# Tuning an antibody against a Fusarium RanBP2-type domain

The target is a RanBP2-type domain-containing protein from the fungus Fusarium, and the sequence used here may be just one domain of it. The binder is an antibody Fv, made of heavy and light variable domains.

Target sequence: MAEKKPAPTIKVRDNLLYWKCNQTLQDNSTCGSFNEIKFNQCKDCKSRRGVGDDGTDAYGTKIAKLVSVNNTKGEELWQYNTEE

Starting design: VH: QVQLVQSGAEVKKPGASVKVSCKASGYNFLSSSISWVRQAPGQGIEWMGWINNYLGNTNYAQKVQGRVTMTTDRSTSTAYMDLRSLRSDDTAVYYCAREGYTKTGGRTIFDIFDVWGQGTTVTVSS VL: DVVMTQSPLSLPVTLGQPASISCRSSQSLLLINGTNYLNWFQQRPGQSPRRLIYKASNRDSGVPDRFSGSGSGTDFTLKISRVEAEDVGFYYCMQDYTTSYTFGGGTKVEIK

In silico complex, binder last:
Amino acid sequence: MAEKKPAPTIKVRDNLLYWKCNQTLQDNSTCGSFNEIKFNQCKDCKSRRGVGDDGTDAYGTKIAKLVSVNNTKGEELWQYNTEE
Amino acid sequence: QVQLVQSGAEVKKPGASVKVSCKASGYNFLSSSISWVRQAPGQGIEWMGWINNYLGNTNYAQKVQGRVTMTTDRSTSTAYMDLRSLRSDDTAVYYCAREGYTKTGGRTIFDIFDVWGQGTTVTVSS
Amino acid sequence: DVVMTQSPLSLPVTLGQPASISCRSSQSLLLINGTNYLNWFQQRPGQSPRRLIYKASNRDSGVPDRFSGSGSGTDFTLKISRVEAEDVGFYYCMQDYTTSYTFGGGTKVEIK
């Protein structure tokens, strides 16, 4: 039975190491590239990390989803799949 | 075939600006980005920045930040690099090169600098 | 910025003999999906650069099979199994792991 998801947070947990880019490309396909969490721009499609991108651990397993971006403050809210 | 054709050679004085064009043909311009690099006489290759032709965003090398503007014109499939406040050490051959994606067997293949322009010599001298 | 170090700077070779060029990066270029973001370019005298190898080991279309790329992480090698006269020129590695690309300093290959 899945645990209840925690509230979205600006905290980047120790195991949130990469993000998977879900940017829609010009031909309507999905980028799919992995990027280190410290980079907010996709190395392949050049899109800035945005709402709907996945946060992953060191193995590429999805552990979070980016649900909100505040560009003025530079803050990103992550919805983690589980409590810490 | 896929080509990038650049504008002709330029001779400029210090303090002037130069705008180099790079016209793409033979592929979907909007599925790509254009990088600009330069090579001073007898020197290696230095990346200056890229522009994404679909999204319009840019990234510039720190060395030229504040002096360079990269733009595109979708209607002519042309990328531009405008370098301002020229100095003698800006003398170089300037190249455009593309990066983009293709589909092979349902997979997206991202390519880097698979096609280059012929180069544009910019000479900055008193 | 990721620093790319090539060696040797100059590589005189005998026709028909192998040549090997090393490229080392200041950080790993290996992504978790197994992709190495390292590329090799050839620049013949008076010409634009031409891509030879992308993603460490993939030979570009039209590149002779005497060229091969290998390595992973921080250490990469371009090999020419038998050097031909047309292989004279400069060879550059380049990383695209970050969105601020960097090239190695180049290796001059010449026939002795």

The site combines strand residues, including Tyr18, Phe34 and Glu36, with loops around Leu25 to Cys31, Phe39 to Ser47 and Ala58 to Gly60. It offers aromatic surface alongside charged groups such as Lys43, Asp44 and Lys46.

Antibody residues are labeled heavy or light, and all others belong to the target. Numbering runs sequentially along each chain rather than following an antibody scheme. All structures and binding effects here are computed, and none has been checked by experiment. Each design is built from, and compared with, the best so far, called the working design.

## Design 1: heavy Asn28Thr, light Ile32Ser

Heavy Asn28Thr with light Ile32Ser gives a large predicted loss. Heavy Asn28 in CDR-H1 hydrogen-bonds to target Gln26, which threonine only grazes. In CDR-L1, light Ile32 rests against target Tyr18 and Phe34, while serine keeps only Tyr18. A small polar group plausibly covers these rings poorly, though either swap could be responsible.

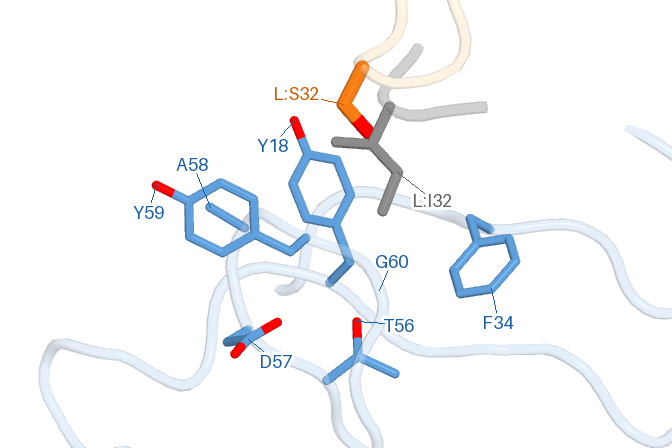
Light Ile32Ser near target Tyr18 and Phe34, with the old side chain gray, the new one orange and target residues blue. Dashes in these pictures mark polar contacts in a single prediction; some don't hold up in repeat predictions, and the text doesn't count them.

## Design 2: heavy Phe110Met, light Thr98Gln

Combining heavy Phe110Met and light Thr98Gln is expected to hurt. The ring of heavy Phe110 in CDR-H3 spans target Leu25, Cys31 and Asp44. Methionine retains only Asp44, adding a backbone hydrogen bond to it, and heavy Tyr101 loses some contact too. Light Gln98 sits more fully against target Phe39, but that may not repay the loss of a broad, rigid ring.

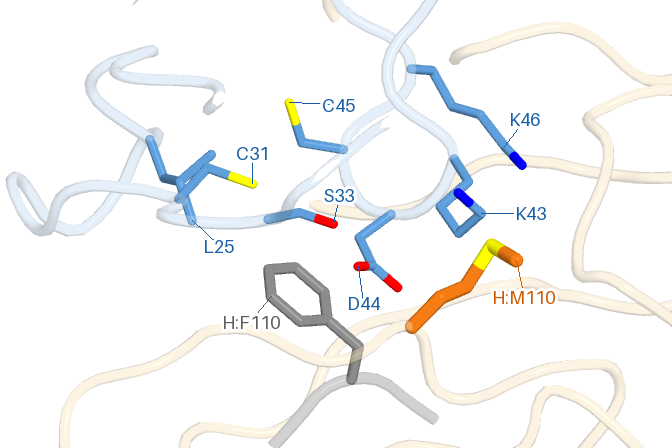
Heavy Phe110Met beside target Leu25, Cys31 and Asp44.

## Design 3: heavy Ser33Asn, light Ile32Leu

Heavy Ser33Asn and light Ile32Leu together bring a predicted loss. Heavy Asn33 leans on target Lys46, which serine hardly reaches, but heavy Asn52 loses its packing against that lysine. Light Leu32 meets the same aromatic rings as isoleucine. The contacts are mostly traded or kept, so they do not clearly explain the result.

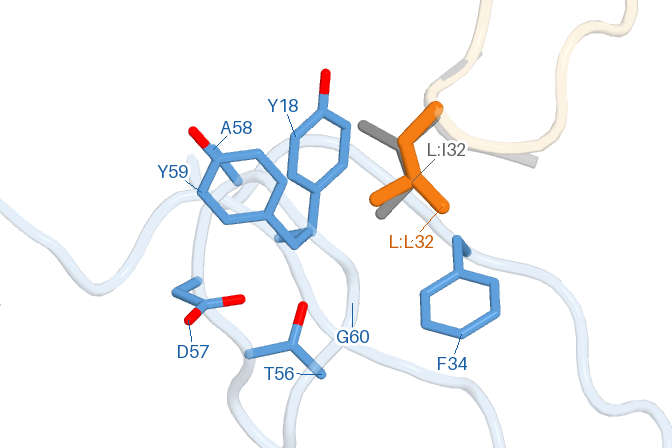
Light Ile32Leu next to target Tyr18 and Phe34.

## Design 4: heavy Leu55Ile, light Leu31Tyr

With heavy Leu55Ile and light Leu31Tyr, the predicted loss is large. Originally, heavy Leu55 in CDR-H2 touches target Ser47, and light Leu31 lies against Tyr18 and Phe34. The variant cannot be placed reliably on the target, so its contacts are unknown. Crowding by the larger tyrosine is one possibility.

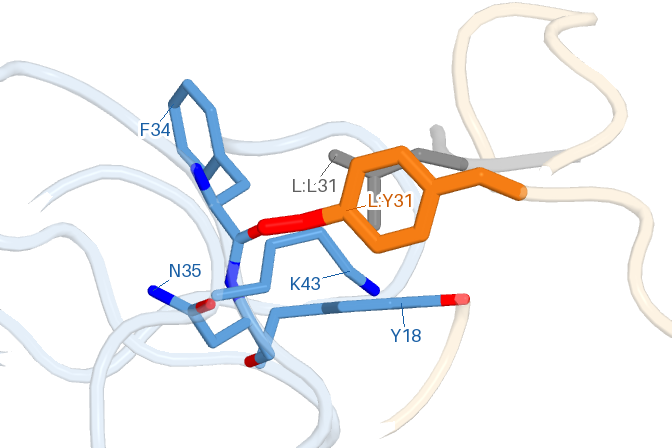
Light Leu31Tyr with target Tyr18, Phe34, Asn35 and Lys43.

## Design 5: heavy Ser33Thr

Heavy Ser33Thr alone yields a predicted gain. Both serine and threonine only brush target Lys46, while light Thr99 picks up packing against Gln41. The added methyl group may steady CDR-H1, but the local contacts do not show why it helps. This becomes the working design.

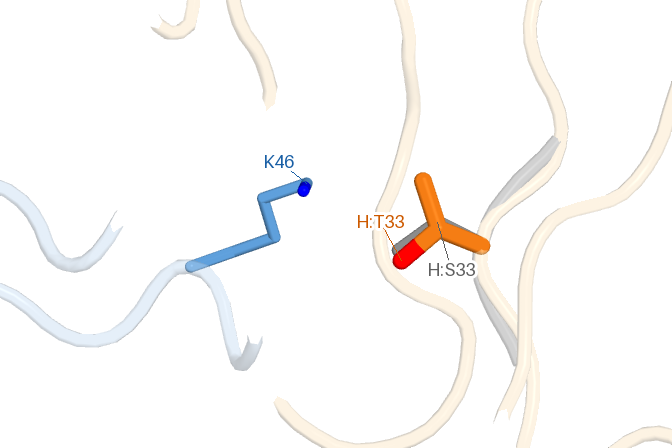
Heavy Ser33Thr near target Lys46.

## Design 6: heavy Asn52Lys, light Thr99Val

Pairing heavy Asn52Lys with light Thr99Val is expected to hurt badly. Heavy Asn52 hydrogen-bonds to the backbone of target Cys45 and lies against Lys46. Light Thr99 in CDR-L3 hydrogen-bonds to Gln41 and packs against it and Lys43. No dependable binding arrangement emerges for the variant, perhaps because a long, positive side chain now sits beside target Lys46.

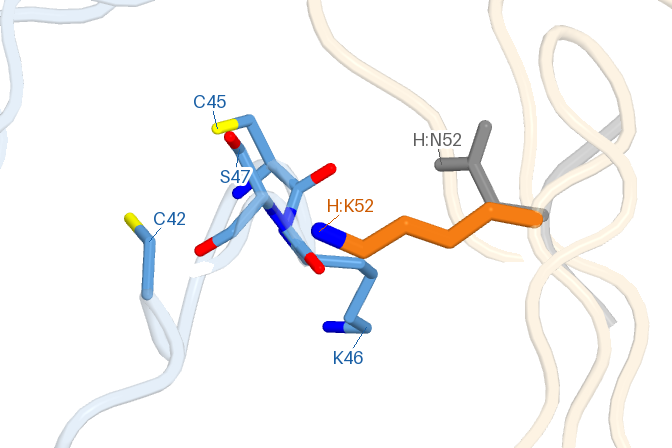
Heavy Asn52Lys laid onto the earlier design's pose, near target Cys45, Lys46 and Ser47.

## Design 7: light Ile32Pro, light Thr99Val

Light Ile32Pro plus light Thr99Val is expected to help, and both swaps enter the working design. Proline keeps target Tyr18 and Phe34 and adds Tyr59 and Gly60, while neighboring light Asn33 now meets Phe34. Its ring may hold CDR-L1 in a shape that suits this surface.

Valine, similar in shape to threonine, gives up the hydrogen bond to Gln41 but still lies against Gln41 and Lys43. Heavy Thr33 and heavy Leu55 also settle against Lys46. The credit cannot be divided, but valine's presence here points to heavy Asn52Lys as the likelier problem in design 6.

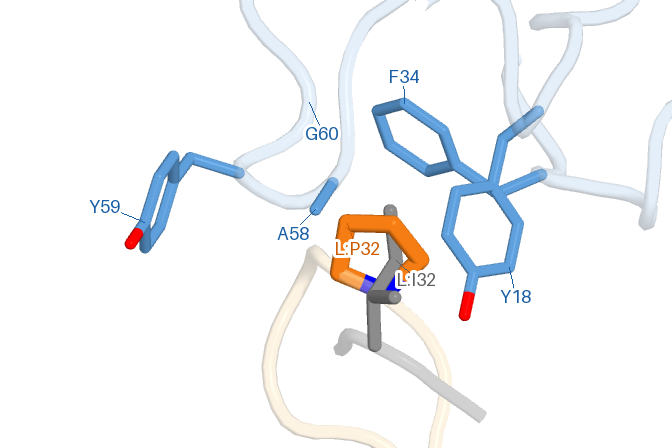
Light Ile32Pro among target Tyr18, Phe34, Tyr59 and Gly60.

## Design 8: heavy Leu55Pro

A predicted loss follows heavy Leu55Pro. Leucine rests on target Lys46 and Ser47, whereas proline makes no lasting contact, and adjacent heavy Tyr54 comes away from Gln26. Since the effect spreads to a neighbor, proline's constrained backbone may be distorting CDR-H2.

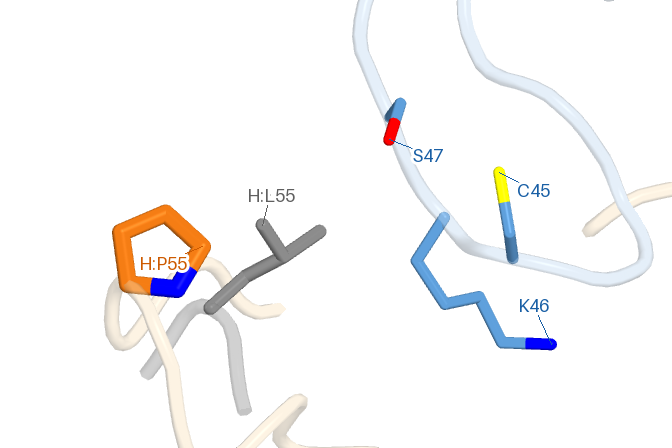
Heavy Leu55Pro beside target Lys46 and Ser47.

## Design 9: heavy Asn28Thr

On its own, heavy Asn28Thr leaves predicted binding about the same, and it is not kept. The hydrogen bond to target Gln26 again fades to a glancing touch, so that bond appears dispensable. This suggests light Ile32Ser drove the loss in design 1, although the background has since changed.

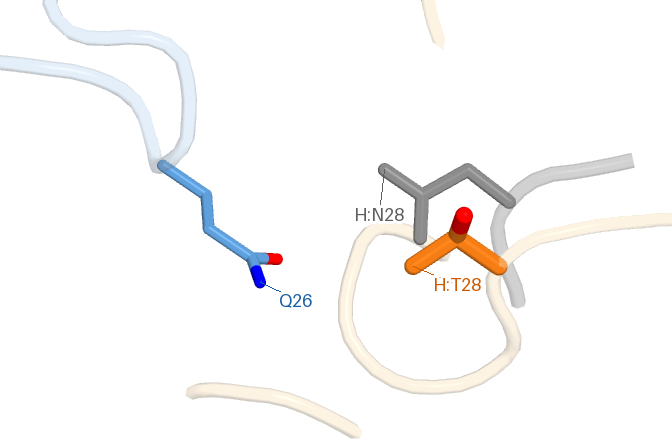
Heavy Asn28Thr near target Gln26.

## Design 10: heavy Tyr101His, light Leu31Met

Heavy Tyr101His with light Leu31Met is predicted to be roughly neutral. Histidine keeps target Leu25 but loses tyrosine's packing on Asp27 and its hydrogen bonds to the backbone of Gln26 and Asp27. Flexible methionine retains leucine's contacts with Tyr18, Phe34 and Lys43 and adds Asn35. New hydrogen bonds form elsewhere, but light Asp96 approaches the like-charged target Asp44. These effects may cancel, and the working design stands.

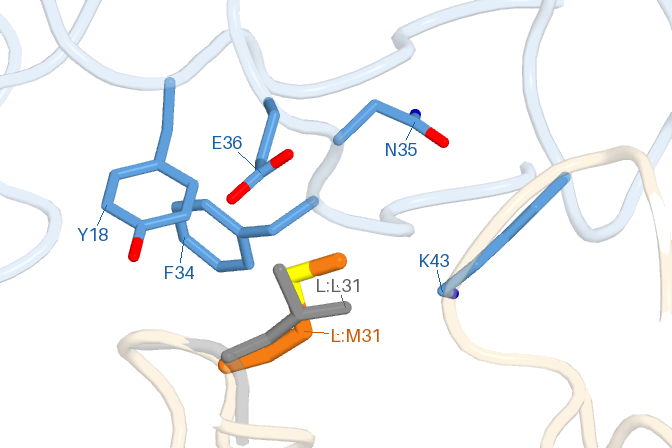
Light Leu31Met with target Tyr18, Phe34, Asn35 and Lys43.

## Design 11: heavy Phe110Gly, light Tyr37His

Heavy Phe110Gly and light Tyr37His are jointly expected to hurt. With no side chain, glycine abandons target Leu25, Cys31 and Asp44. Light His37 in CDR-L1 keeps Lys43 but loses tyrosine's packing and hydrogen bond with Asp44. Both swaps strip contact from the area around Asp44, which new light-chain hydrogen bonds to Glu36 and Tyr18 apparently cannot offset.

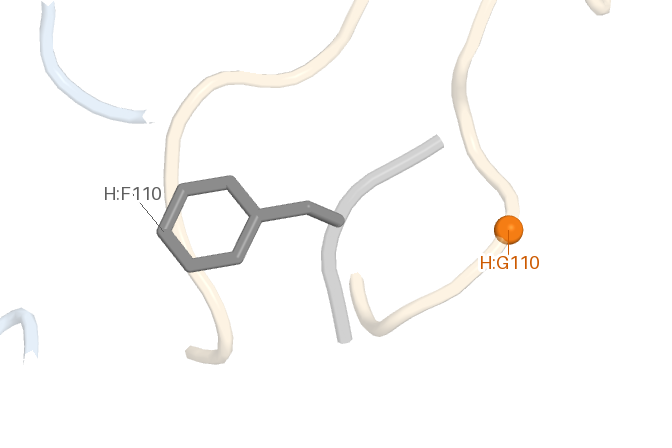
Heavy Phe110Gly with the old binder laid onto the new pose, where no target residue is close enough to be drawn.

## Design 12: light Thr35Ile, light Tyr97Ser

Light Thr35Ile together with light Tyr97Ser produces a predicted gain, and both are carried forward. Light position 35 has no steady target contact before or after. In CDR-L3, light Tyr97 hydrogen-bonds to target Glu36 and, through its backbone, to Lys43, while serine merely skims Lys43.

Light Gln27 now bonds to Glu36 instead, and light Val99 reaches Phe39, though some heavy-chain contacts lapse, including the bond from heavy Asn28 to Gln26. Removing the bulky ring may let the light chain seat differently, but an indirect effect of isoleucine is also possible.

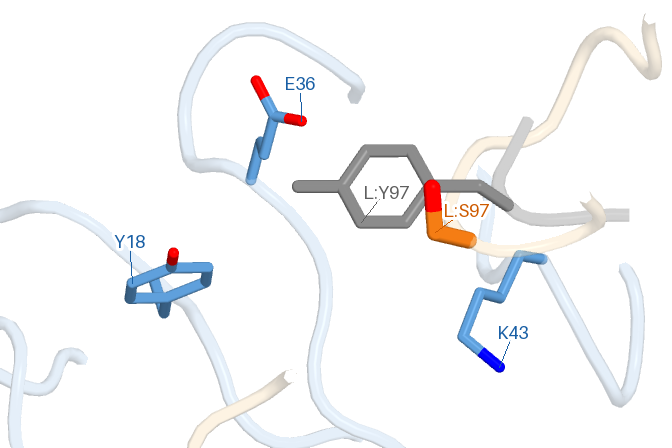
Light Tyr97Ser near target Tyr18, Glu36 and Lys43.

## Design 13: heavy Asn28His, light Tyr101Gln

Heavy Asn28His and light Tyr101Gln make little predicted difference, and neither is retained. Heavy Asn28 is by now only grazing target Gln26, so histidine loses little by having no stable contact. Light Tyr101 in CDR-L3 hydrogen-bonds to Lys46, which glutamine scarcely reaches. That bond seems expendable when the replacement is polar and uncharged.

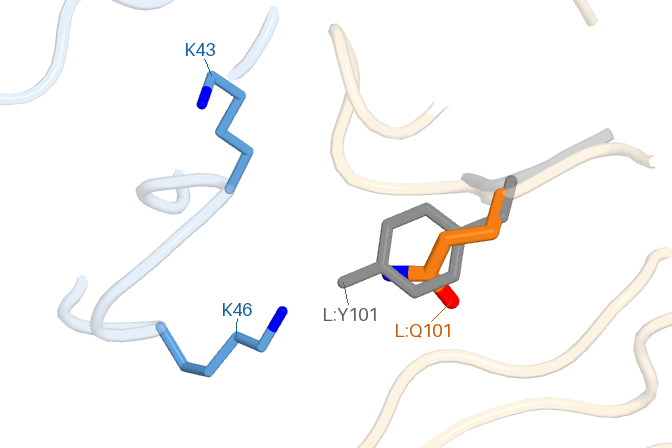
Light Tyr101Gln beside target Lys43 and Lys46.

## Design 14: light Leu31Trp, light Tyr101Asp

Light Leu31Trp combined with light Tyr101Asp results in a large predicted loss. Light Leu31 now touches only target Lys43, and tryptophan adds Tyr18, Phe34, Asn35 and Glu36. Aspartate loses the hydrogen bond to Lys46 and forms no salt bridge in its place. More contact need not mean a better fit: the big ring may crowd the site, echoing design 4, or the unpaired charge may be costly.

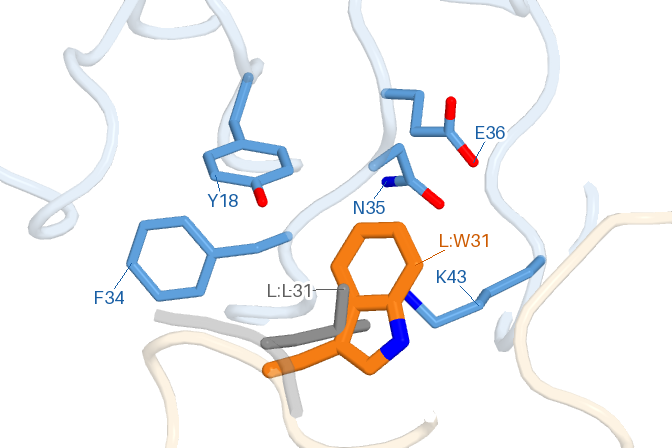
Light Leu31Trp among target Tyr18, Phe34, Asn35, Glu36 and Lys43.

## Design 15: light Pro32Ile, light Val99Thr

Light Pro32Ile and light Val99Thr, which undo design 7, are expected to hurt considerably. Isoleucine keeps target Tyr18 and Phe34 but loses Gly60. Threonine loses Phe39 without recovering its former hydrogen bond to Gln41, and the bond between light Gln27 and Glu36 disappears. This supports the value of the proline and valine as a pair.

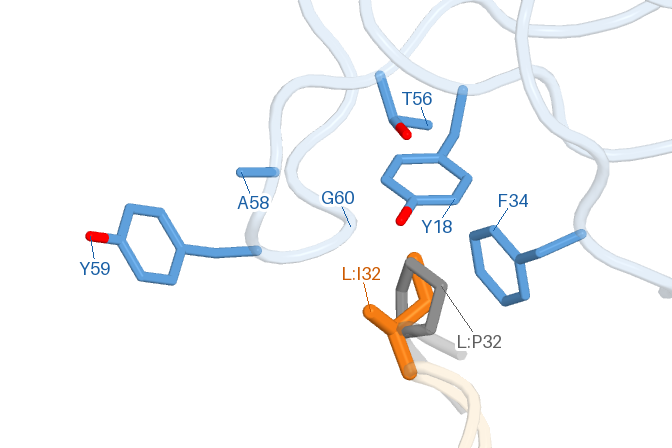
Light Pro32Ile with target Tyr18, Phe34 and Gly60.

## Design 16: heavy Leu55Phe, light Pro32Ile

Making heavy Leu55Phe alongside light Pro32Ile leads to a predicted loss. Phenylalanine keeps target Lys46 and Ser47 and adds Gln23, while isoleucine again loses Gly60. The removal of proline is shared with design 15, making it the natural suspect, although neither design tests it alone.

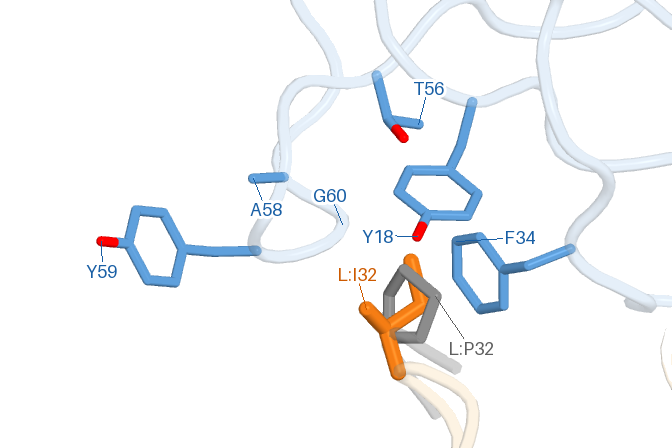
Light Pro32Ile near target Tyr18, Phe34, Tyr59 and Gly60.

## Design 17: heavy Leu55Gln

Predicted binding is essentially unchanged by heavy Leu55Gln, so leucine stays. Glutamine gives up the packing on target Lys46 and only brushes Ser47. That packing therefore seems to matter little, which strengthens the idea that proline hurt in design 8 through loop shape.

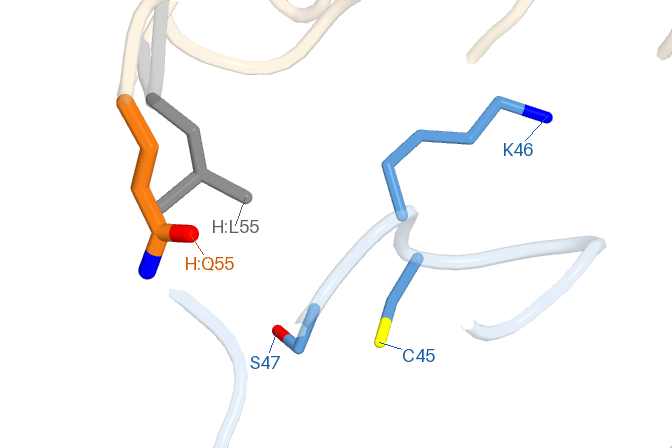
Heavy Leu55Gln next to target Lys46 and Ser47.

## Design 18: light Leu31Ala, light Tyr37Lys

Light Leu31Ala with light Tyr37Lys causes a steep predicted loss. Leucine and tyrosine both lie against target Lys43. Alanine is too short to maintain that contact, while lysine keeps it and forms a salt bridge with Asp44. The bridge may be outweighed by lost nonpolar cover or by placing a positive charge beside Lys43.

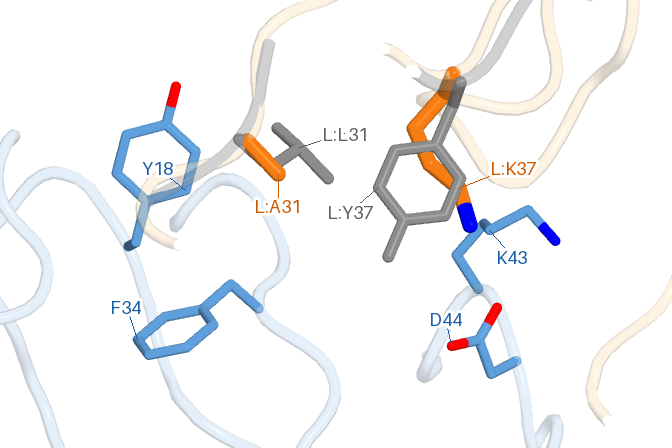
Light Tyr37Lys and light Leu31Ala near target Tyr18, Phe34, Lys43 and Asp44.

## The final design

Design 12 is the best overall, with a confidently modeled interface and a large predicted gain over the start. It carries heavy Ser33Thr and light Ile32Pro, Thr35Ile, Tyr97Ser and Thr99Val.

Final sequence: VH: QVQLVQSGAEVKKPGASVKVSCKASGYNFLSSTISWVRQAPGQGIEWMGWINNYLGNTNYAQKVQGRVTMTTDRSTSTAYMDLRSLRSDDTAVYYCAREGYTKTGGRTIFDIFDVWGQGTTVTVSS VL: DVVMTQSPLSLPVTLGQPASISCRSSQSLLLPNGINYLNWFQQRPGQSPRRLIYKASNRDSGVPDRFSGSGSGTDFTLKISRVEAEDVGFYYCMQDSTVSYTFGGGTKVEIK

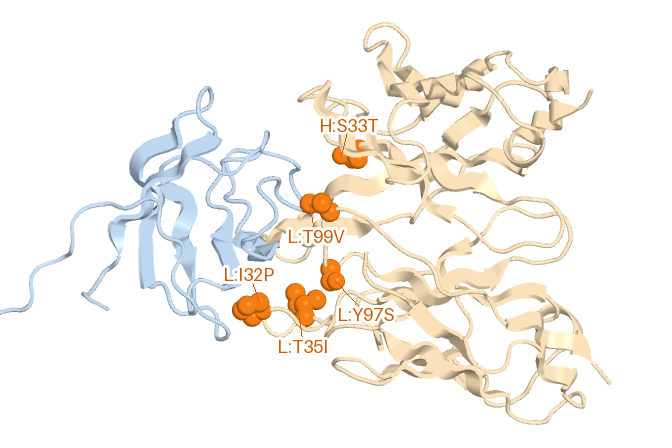
The whole final complex, with the target pale blue, the binder pale orange and side chains that differ from the start as orange spheres.

## What this target wants

The predictions favor a close surround for target Lys46. Heavy Thr33, Trp50 and Asn52 lie against it, heavy Asn57 bonds to its backbone, and heavy Glu99 supplies a salt bridge. Of these, only threonine shows its benefit in a single swap; tryptophan, heavy Asn57 and glutamate are never varied. Nearby, a broad aromatic ring at heavy 110 appears to suit Leu25, Cys31 and Asp44, with heavy Tyr101 lying along Leu25 to Asp27.

On the light chain, the predictions favor compact nonpolar residues: proline at 32 against target Tyr18, Phe34 and Gly60, and valine at 99 against Phe39, Gln41 and Lys43. They also favor keeping a medium-sized hydrophobic side chain at light 31 and tyrosine at light 37, both beside Lys43. Serine at light 97 is favored together with isoleucine at light 35. Heavy 28, heavy 55 and light 101 seem able to give up their contacts at little cost.

The models argue against proline at heavy 55. Less certainly, because the swaps come in pairs, they disfavor lysine beside the target's lysines, large rings or alanine at light 31, aspartate at light 101, serine at light 32, and giving up the ring at heavy 110.